# Reading a minibinder interface on a PepSY domain

The surface covered here combines an exposed strand edge, part of a helix and a neighbouring loop. It belongs to a PepSY domain-containing protein from Sphingomonadales, and the binder is a 68-residue miniprotein. All structures and effects on binding come from computed models of the complex, not from measurement.

Target sequence: MRLMMIGAALCAFAATPALADRPGRGWIPVGALAKVIERQGYHMTKVEADDGHWEGEMTKAGRVYDFHADPRTGRLTKVERDYD

Starting binder: PKIRIDLRGKTFDQLSGAQVEVIDQMFSALMQGRHYDEVAARLERMARTDPIARDLLDQFRENRPALQ

The two are predicted to dock like this:
């Protein structure tokens, strides 16, 4: 009955030692977020991980904007001009 | 927890691939509570010649939960 031993070896493969280069499980990397933002003509200057989404600041044409973005896709869910 | 990284007037599209990669590792370490020493060690090595990495290291330590 070697199926249990083979199963244990497969469980060991599930523990692949990936250095965590993602902010959290299911979140896109910050570089991917920046590319999504850049494609819309913005340039990201500050980034914050807060419960449930990416936040930060970005610029366009000399103006500063605050943003929220979906952590799984980078889709901008809030864009608000920062007058300060 | 809130984790904020400020590029002090630079934009992310001005960063090298290595700089972007380490920022992702900083967020991952701070959000998951592991690999702090490994990420700090990488930032320290980069900071020897890279003033952006030096600033990132300072921000990393400021965002880390207090050790006291």
């Amino acid at each position: 009955m070697r199926l249990m031993m083979i199963g244990a070896a497969l469980c060991a493969f599930a523990a692949t030692p990936a250095l965590a280069d993602r902010p959290g499980r299911g979140w896109i990397p910050v570089g991917a977020l920046a590319k999504v933002i850049e494609r819309q003509g913005y340039h990201m200057t500050k980034v914050e991980a807060d419960d449930g989404h990416w936040e930060g600041e970005m610029t366009k044409a000399g103006r500063v904007y605050d943003f929220h973005a979906d952590p799984r896709t980078g889709r901008l869910t809030k864009v608000e001009r920062d007058y300060d | 927890p809130k984790i904020r990284i400020d590029l002090r007037g630079k934009t992310f599209d001005q960063l090298s691939g290595a700089q972007v990669e380490v920022i992702d590792q900083m967020f991952s370490a701070l959000m998951q509570g592991r690999h702090y020493d490994e990420v700090a060690a990488r930032l320290e090595r980069m900071a020897r010649t890279d003033p952006i990495a030096r600033d990132l290291l300072d921000q990393f330590r400021e965002n880390r939960p207090a050790l006291q």

The binder's first strand pairs with the target's strand edge, the following loop continues along it, and the first helix lies across the adjoining surface. Each variant is compared with the parent sequence, meaning the best design so far. Swapped residues always belong to the binder.

## The first helix

Asp24 lies against target Pro29 and Val30 and hydrogen-bonds to the Val30 backbone. What does Asp24→Ser do?

Result: The swap is predicted to boost binding and enters the parent sequence. Serine touches target Asp21, while binder His35 reaches target Leu19. Removing a negative charge near Asp21 may let the target's loop settle closer.

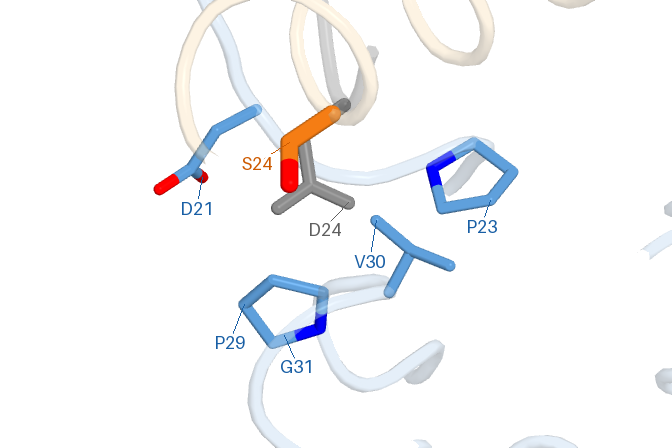
Asp24→Ser near target Asp21, Pro29 and Val30, with the old side chain gray, the new one orange and target residues blue. Here and below, any dashes link polar atoms that lie close in one sampled model; some don't hold up in repeat predictions, and the text doesn't count them.

Met31 rests on target Pro23 and Ala49. How does Met31→Arg compare?

Result: Predicted binding is essentially unchanged, so methionine stays. Arginine forms a salt bridge with target Asp51 and a hydrogen bond to the Ala49 backbone. Binder Ile3 loses its own backbone bond to Ala49, perhaps cancelling the gain.

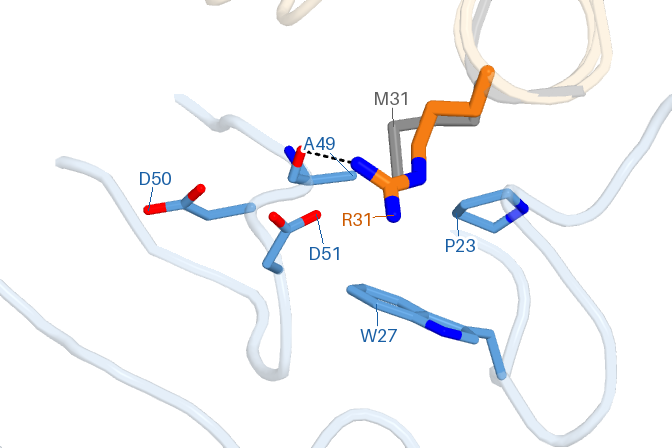
Met31→Arg beside target Pro23, Ala49 and Asp51.

Phe27 sits among target Val30, Val47, Glu48, Ala49 and Trp54. What follows from Phe27→Tyr?

Result: This variant scores below the parent sequence. Tyrosine hydrogen-bonds to the Val47 backbone but loses touch with Val30 and Glu48. Accommodating a hydroxyl in this largely nonpolar patch probably costs more than the bond returns.

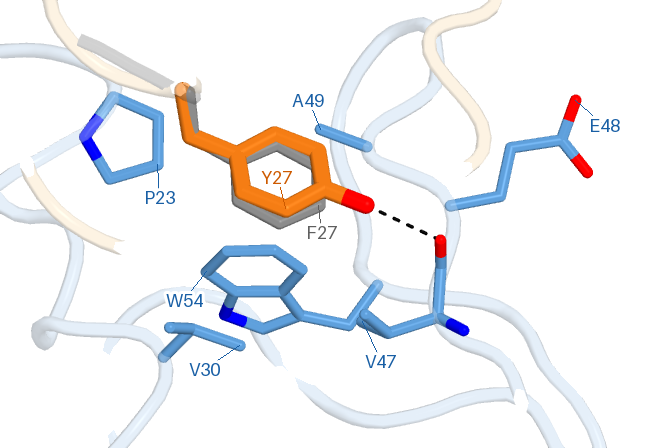
Phe27→Tyr among target Val30, Val47, Ala49 and Trp54.

## The strand edge and its surroundings

Leu7, just past the binder's first strand, touches target Thr45 and shares a backbone hydrogen bond with it. What happens with Leu7→Asn?

Result: The predicted effect is strongly negative. Asparagine keeps no stable contact with the target. Its different conformational preferences may reshape the loop, showing how a side chain can affect even a backbone bond.

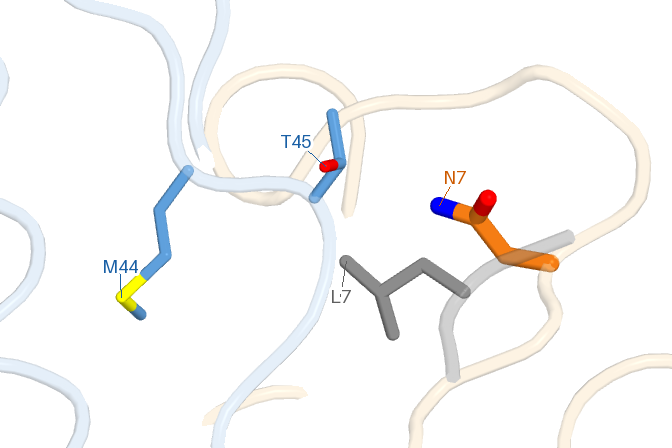
Leu7→Asn near target Met44 and Thr45.

Val20, in the first helix, only grazes target Val30 and Gly31. How does Val20→Leu fare?

Result: Predicted binding is reduced. Leucine meets Gly31, but binder Leu7 stops packing against target Thr45 and binder Phe12 leaves target Ala34. The longer side chain may nudge the binder off its seat.

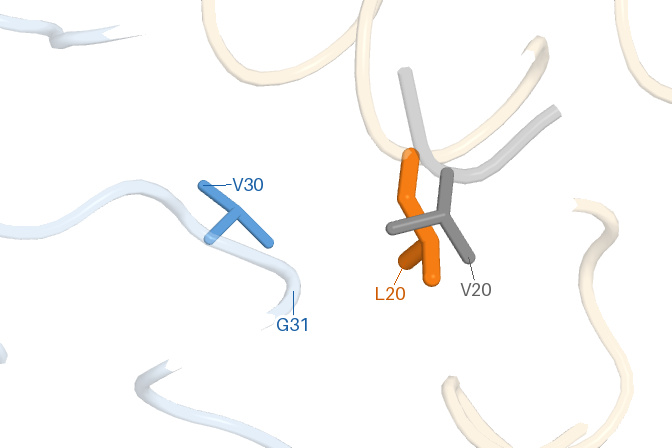
Val20→Leu facing target Val30 and Gly31.

Pro65, in the third helix, makes no lasting contact with the target. What is the effect of Pro65→Arg?

Result: The swap is predicted to be advantageous and is carried forward. Arginine also stays clear of the target, although binder Arg4 gains a salt bridge with target Glu48. Local contacts do not explain the improvement; relieving a helix of proline might help indirectly.

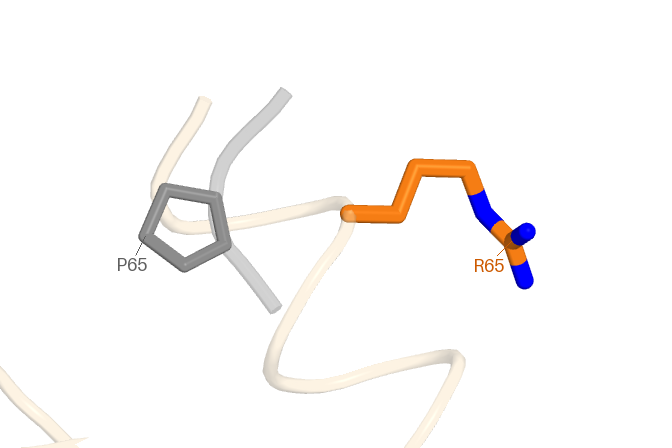
Pro65→Arg, with no target residue near enough to draw.

Arg4 pairs with target Glu48 but lies near the like-charged Lys46. Leu7 holds target Thr45, and Lys10 brushes target Met44 and Thr45. What does Arg4→Glu/Leu7→Ala/Lys10→Arg do?

Result: Predicted binding is improved, and all three swaps join the parent sequence. Glu4 forms a salt bridge with Lys46, though it now shares Glu48's charge. Ala7 preserves the Thr45 contacts, and Arg10 remains peripheral. The new charge pairing may help, but no single swap can be credited.

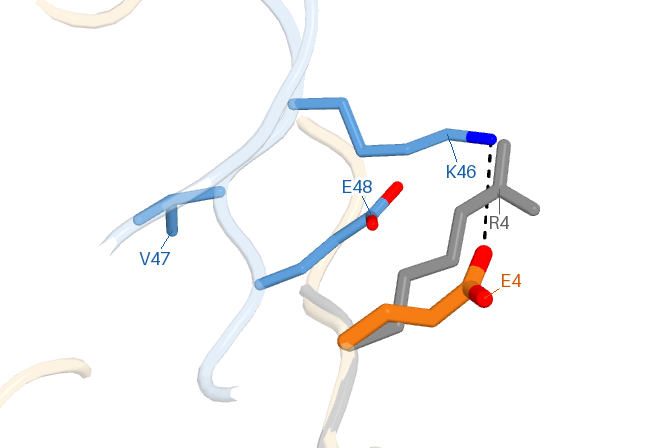
Arg4→Glu opposite target Lys46, Val47 and Glu48.

Ile5, in the first strand, hydrogen-bonds backbone to backbone with target Val47. How does Ile5→Met compare?

Result: The swap is predicted to diminish binding. The backbone bond survives, but binder Ser24 no longer presses against target Val30. Isoleucine's branched shape favors strands and may support the binder better than flexible methionine.

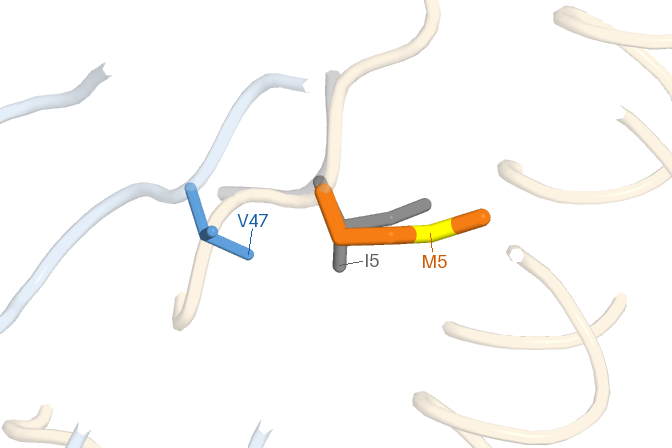
Ile5→Met next to target Val47.

Glu4 pairs with target Lys46 and touches Glu48, Asp6 also lies against Lys46, and Thr11 meets target His43. What follows from Glu4→Lys/Asp6→Leu/Thr11→Val?

Result: This variant scores far below the parent sequence. Lys4 sets a positive charge beside Lys46, Leu6 still touches that lysine, and Val11 contacts His43 and target Thr45. Removing both acids near Lys46 is a plausible cause, though the swaps are not separated.

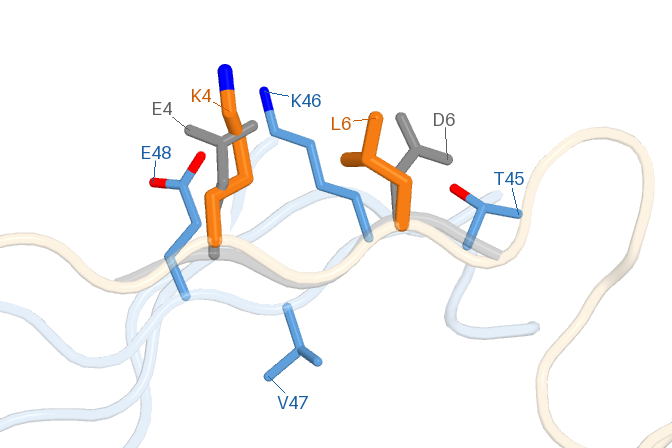
Glu4→Lys/Asp6→Leu along target Thr45, Lys46 and Glu48.

## Around the rim and the binder's loop

Ser24 nestles against target Asp21 and Val30, hydrogen-bonding to the backbone of each. What happens with Ser24→His?

Result: The predicted effect is negative. Histidine keeps the Asp21 bond and touches target Arg22, Pro23 and Pro29, but gives up Val30, as does binder Val20. The rigid ring may fit awkwardly here.

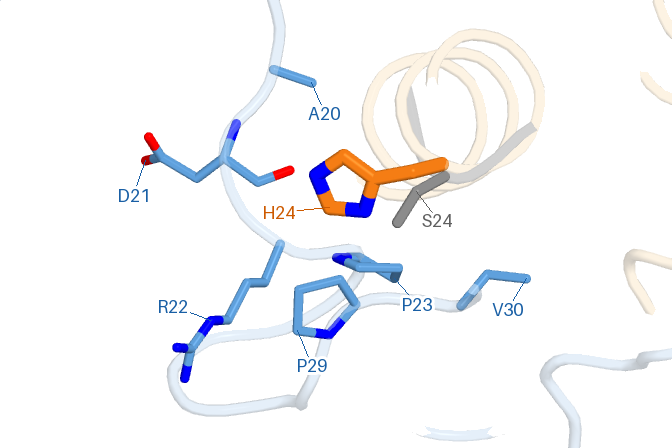
Ser24→His amid target Asp21, Arg22, Pro23, Pro29 and Val30.

Lys2, just before the first strand, touches target Asp50 and forms a salt bridge with Glu48. How does Lys2→Arg fare?

Result: It is predicted to be tolerated, without gain, so lysine remains. Arginine touches both acids but lacks the salt bridge. A positive charge nearby may matter more than that exact pairing.

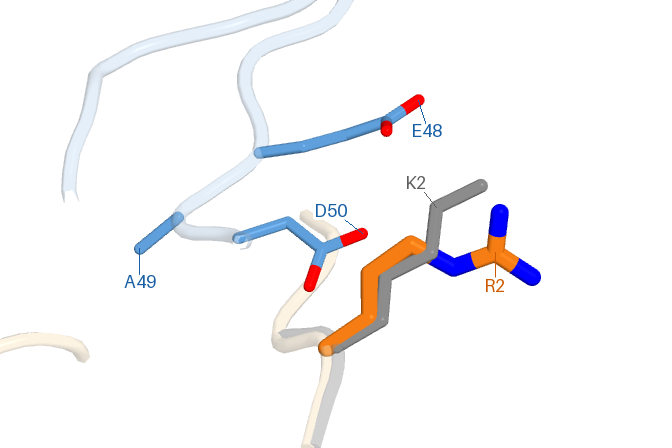
Lys2→Arg beside target Glu48 and Asp50.

Phe12, in the loop after the first strand, contacts target Val30 and the stretch from Met44 to Val47, with a backbone bond to Met44. What does Phe12→Asp do?

Result: The swap is predicted to be severely damaging. The binder can no longer be placed reliably, so no new contacts can be described. Replacing a broad nonpolar ring with a small acid probably removes an anchor.

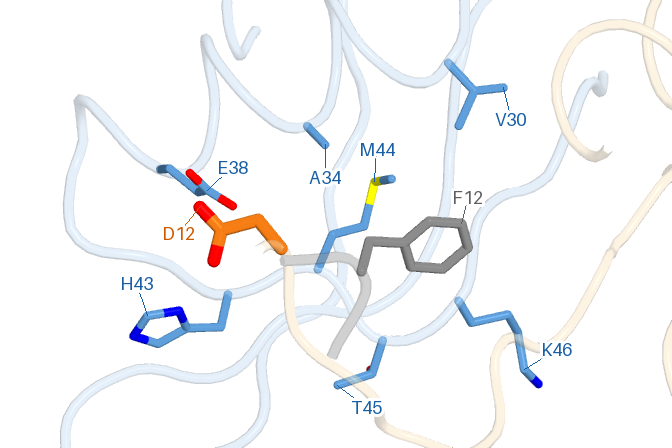
Phe12→Asp, overlaid on the parent's pose, near target Val30, Ala34 and Met44.

## The helix against the target's loop

Ser24 links the backbones of target Asp21 and Val30. What is the effect of Ser24→Arg?

Result: Predicted binding is about the same, and serine is retained. Arginine loses those bonds and leans on target Pro29, while binder Met31 gains target Gly24. Bulk alone is therefore not excluded; a positive charge near Asp21 might compensate.

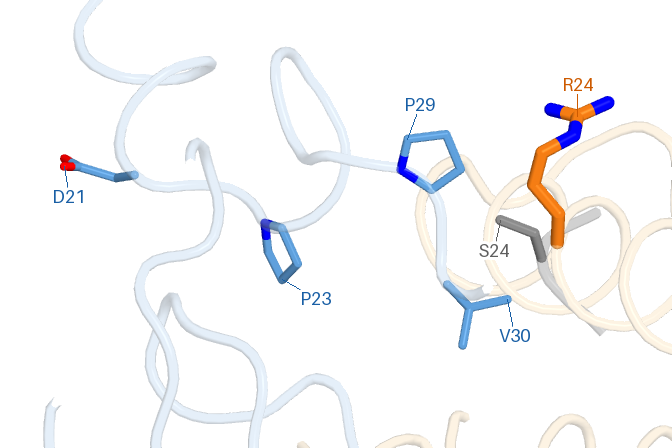
Ser24→Arg near target Asp21, Pro29 and Val30.

Lys2 contacts target Glu48 and Asp50, Ala7 holds target Thr45, and Ser24 bridges target Asp21 and Val30. How does Lys2→Glu/Ala7→Gln/Ser24→Asp compare?

Result: Predicted binding is sharply reduced. Glu2 faces like charges at Glu48 and Asp50, Gln7 retains only the backbone bond, and Asp24 returns to target Pro29 and Val30. Aspartate already scored below serine at this position, and repulsion at Glu2 probably adds a penalty, but their shares are unknown.

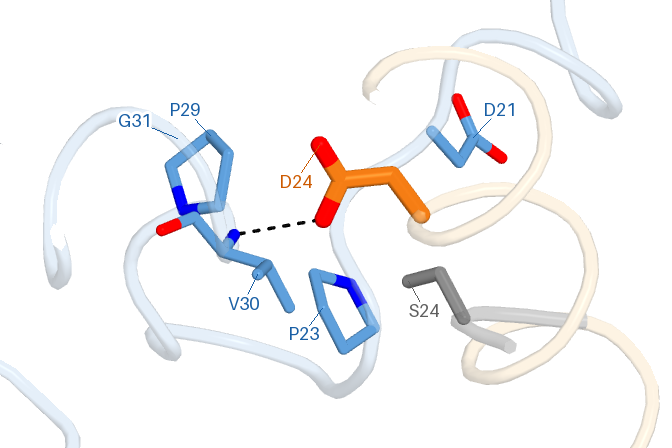
Ser24→Asp beside target Asp21, Pro29 and Val30.

Binder Glu21, in the first helix, has no persistent partner on the target. What follows from Glu21→Leu?

Result: The predicted effect is neutral, and the swap is not adopted. Leucine reaches target Asp21, but a nonpolar side chain presumably gains little from touching an acid.

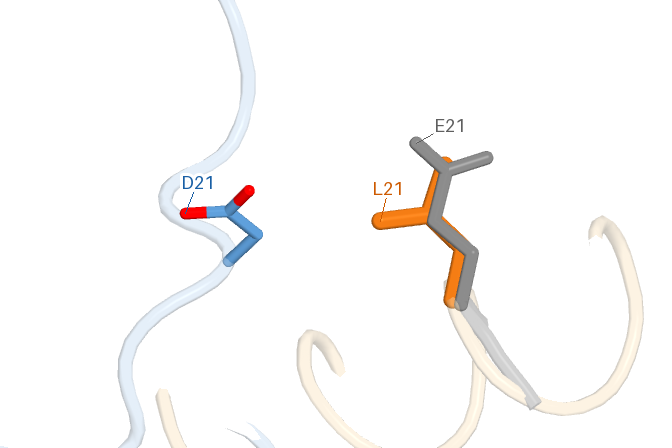
Glu21→Leu next to target Asp21.

Ser24 still hydrogen-bonds to target Asp21 and Val30. What happens with Ser24→Met?

Result: The swap is predicted to diminish binding greatly. The binder adopts another pose, with methionine against target Gly31 and Lys35. Methionine offers neither serine's hydroxyl nor arginine's charge, which may explain why it fares so differently.

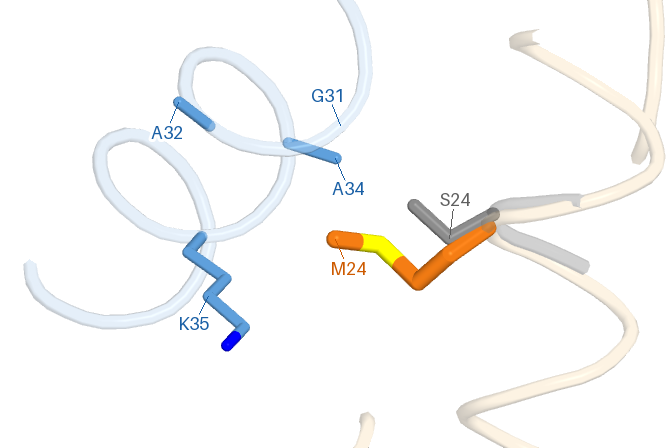
Ser24→Met near target Gly31, Ala34 and Lys35, with the old binder overlaid on the new pose.

Phe12 lies on target Val30 and the strand edge. Asp13 hydrogen-bonds to target His43 near the like-charged Glu38, and Ser28 touches target Ala20 and bonds to the Arg22 backbone. What does Phe12→Ile/Asp13→His/Ser28→Arg do?

Result: This variant scores well below the parent sequence, by a wide margin, and yields no dependable placement. Loss of the ring is a likely contributor, given Phe12→Asp, but either accompanying swap could also be responsible.

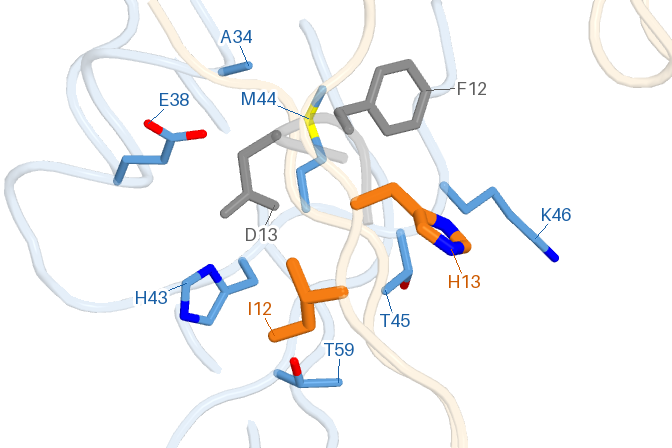
Phe12→Ile/Asp13→His, overlaid on the parent's pose, near target Glu38, His43 and Met44.

Gln25, in the first helix, rests against target Leu19 and Asp21. How does Gln25→Leu fare?

Result: Predicted binding is effectively unchanged, so glutamine stays. Leucine keeps the same partners, and binder Glu38 picks up Leu19. This position seems to accept either polar or nonpolar chemistry.

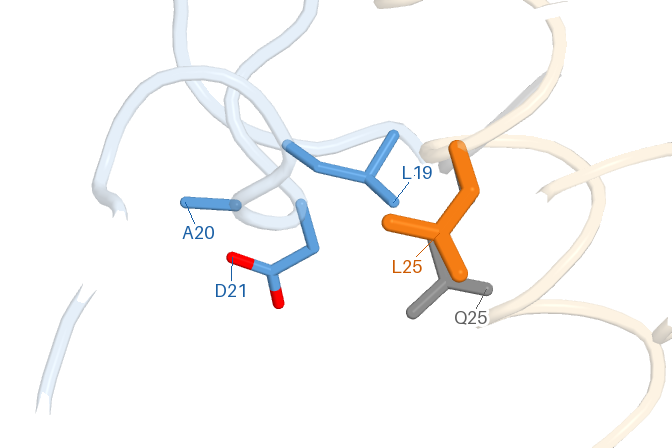
Gln25→Leu beside target Leu19 and Asp21.

## What this target wants from a binder

The best design carries Arg4→Glu/Leu7→Ala/Lys10→Arg/Asp24→Ser/Pro65→Arg. It scores far above the starting binder, and its interface is modelled with confidence.

Best binder: PKIEIDARGRTFDQLSGAQVEVISQMFSALMQGRHYDEVAARLERMARTDPIARDLLDQFRENRRALQ

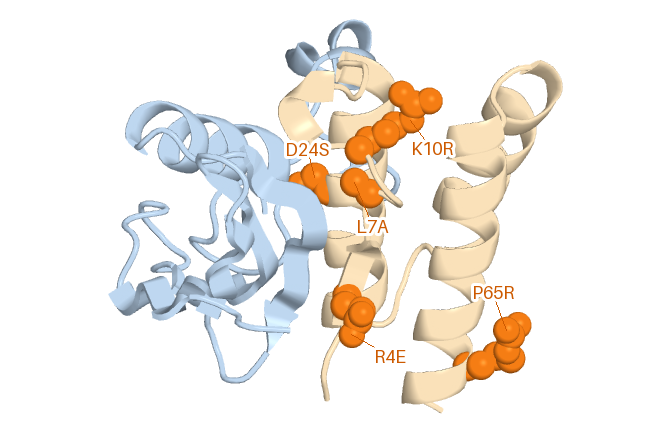
The whole complex, with the target pale blue, the binder pale orange and side chains that differ from the start as orange spheres.

The predictions favor an unbroken backbone pairing, in which binder Ile3, Ile5, Ala7 and Phe12 bond to target Ala49, Val47, Thr45 and Met44 respectively. Isoleucine is preferred over methionine at position 5, and position 7 accommodates alanine or leucine.

They also favor phenylalanine at binder positions 12 and 27, covering the nonpolar surface around target Val30, Met44, Val47 and Trp54. A positive residue at position 2 suits target Glu48 and Asp50, while acids at positions 4 and 6 appear to suit target Lys46, although that evidence comes from combined swaps. Serine at position 24 links the target's loop and helix, with arginine scoring similarly. Arginine is preferred to proline at position 65, for uncertain reasons.

The models argue against asparagine at position 7, aspartate at 12, leucine at 20, tyrosine at 27, and aspartate, histidine or methionine at 24. Placing like charges along the target's strand also looks risky unless an opposite charge is within reach, as it is for binder Glu4.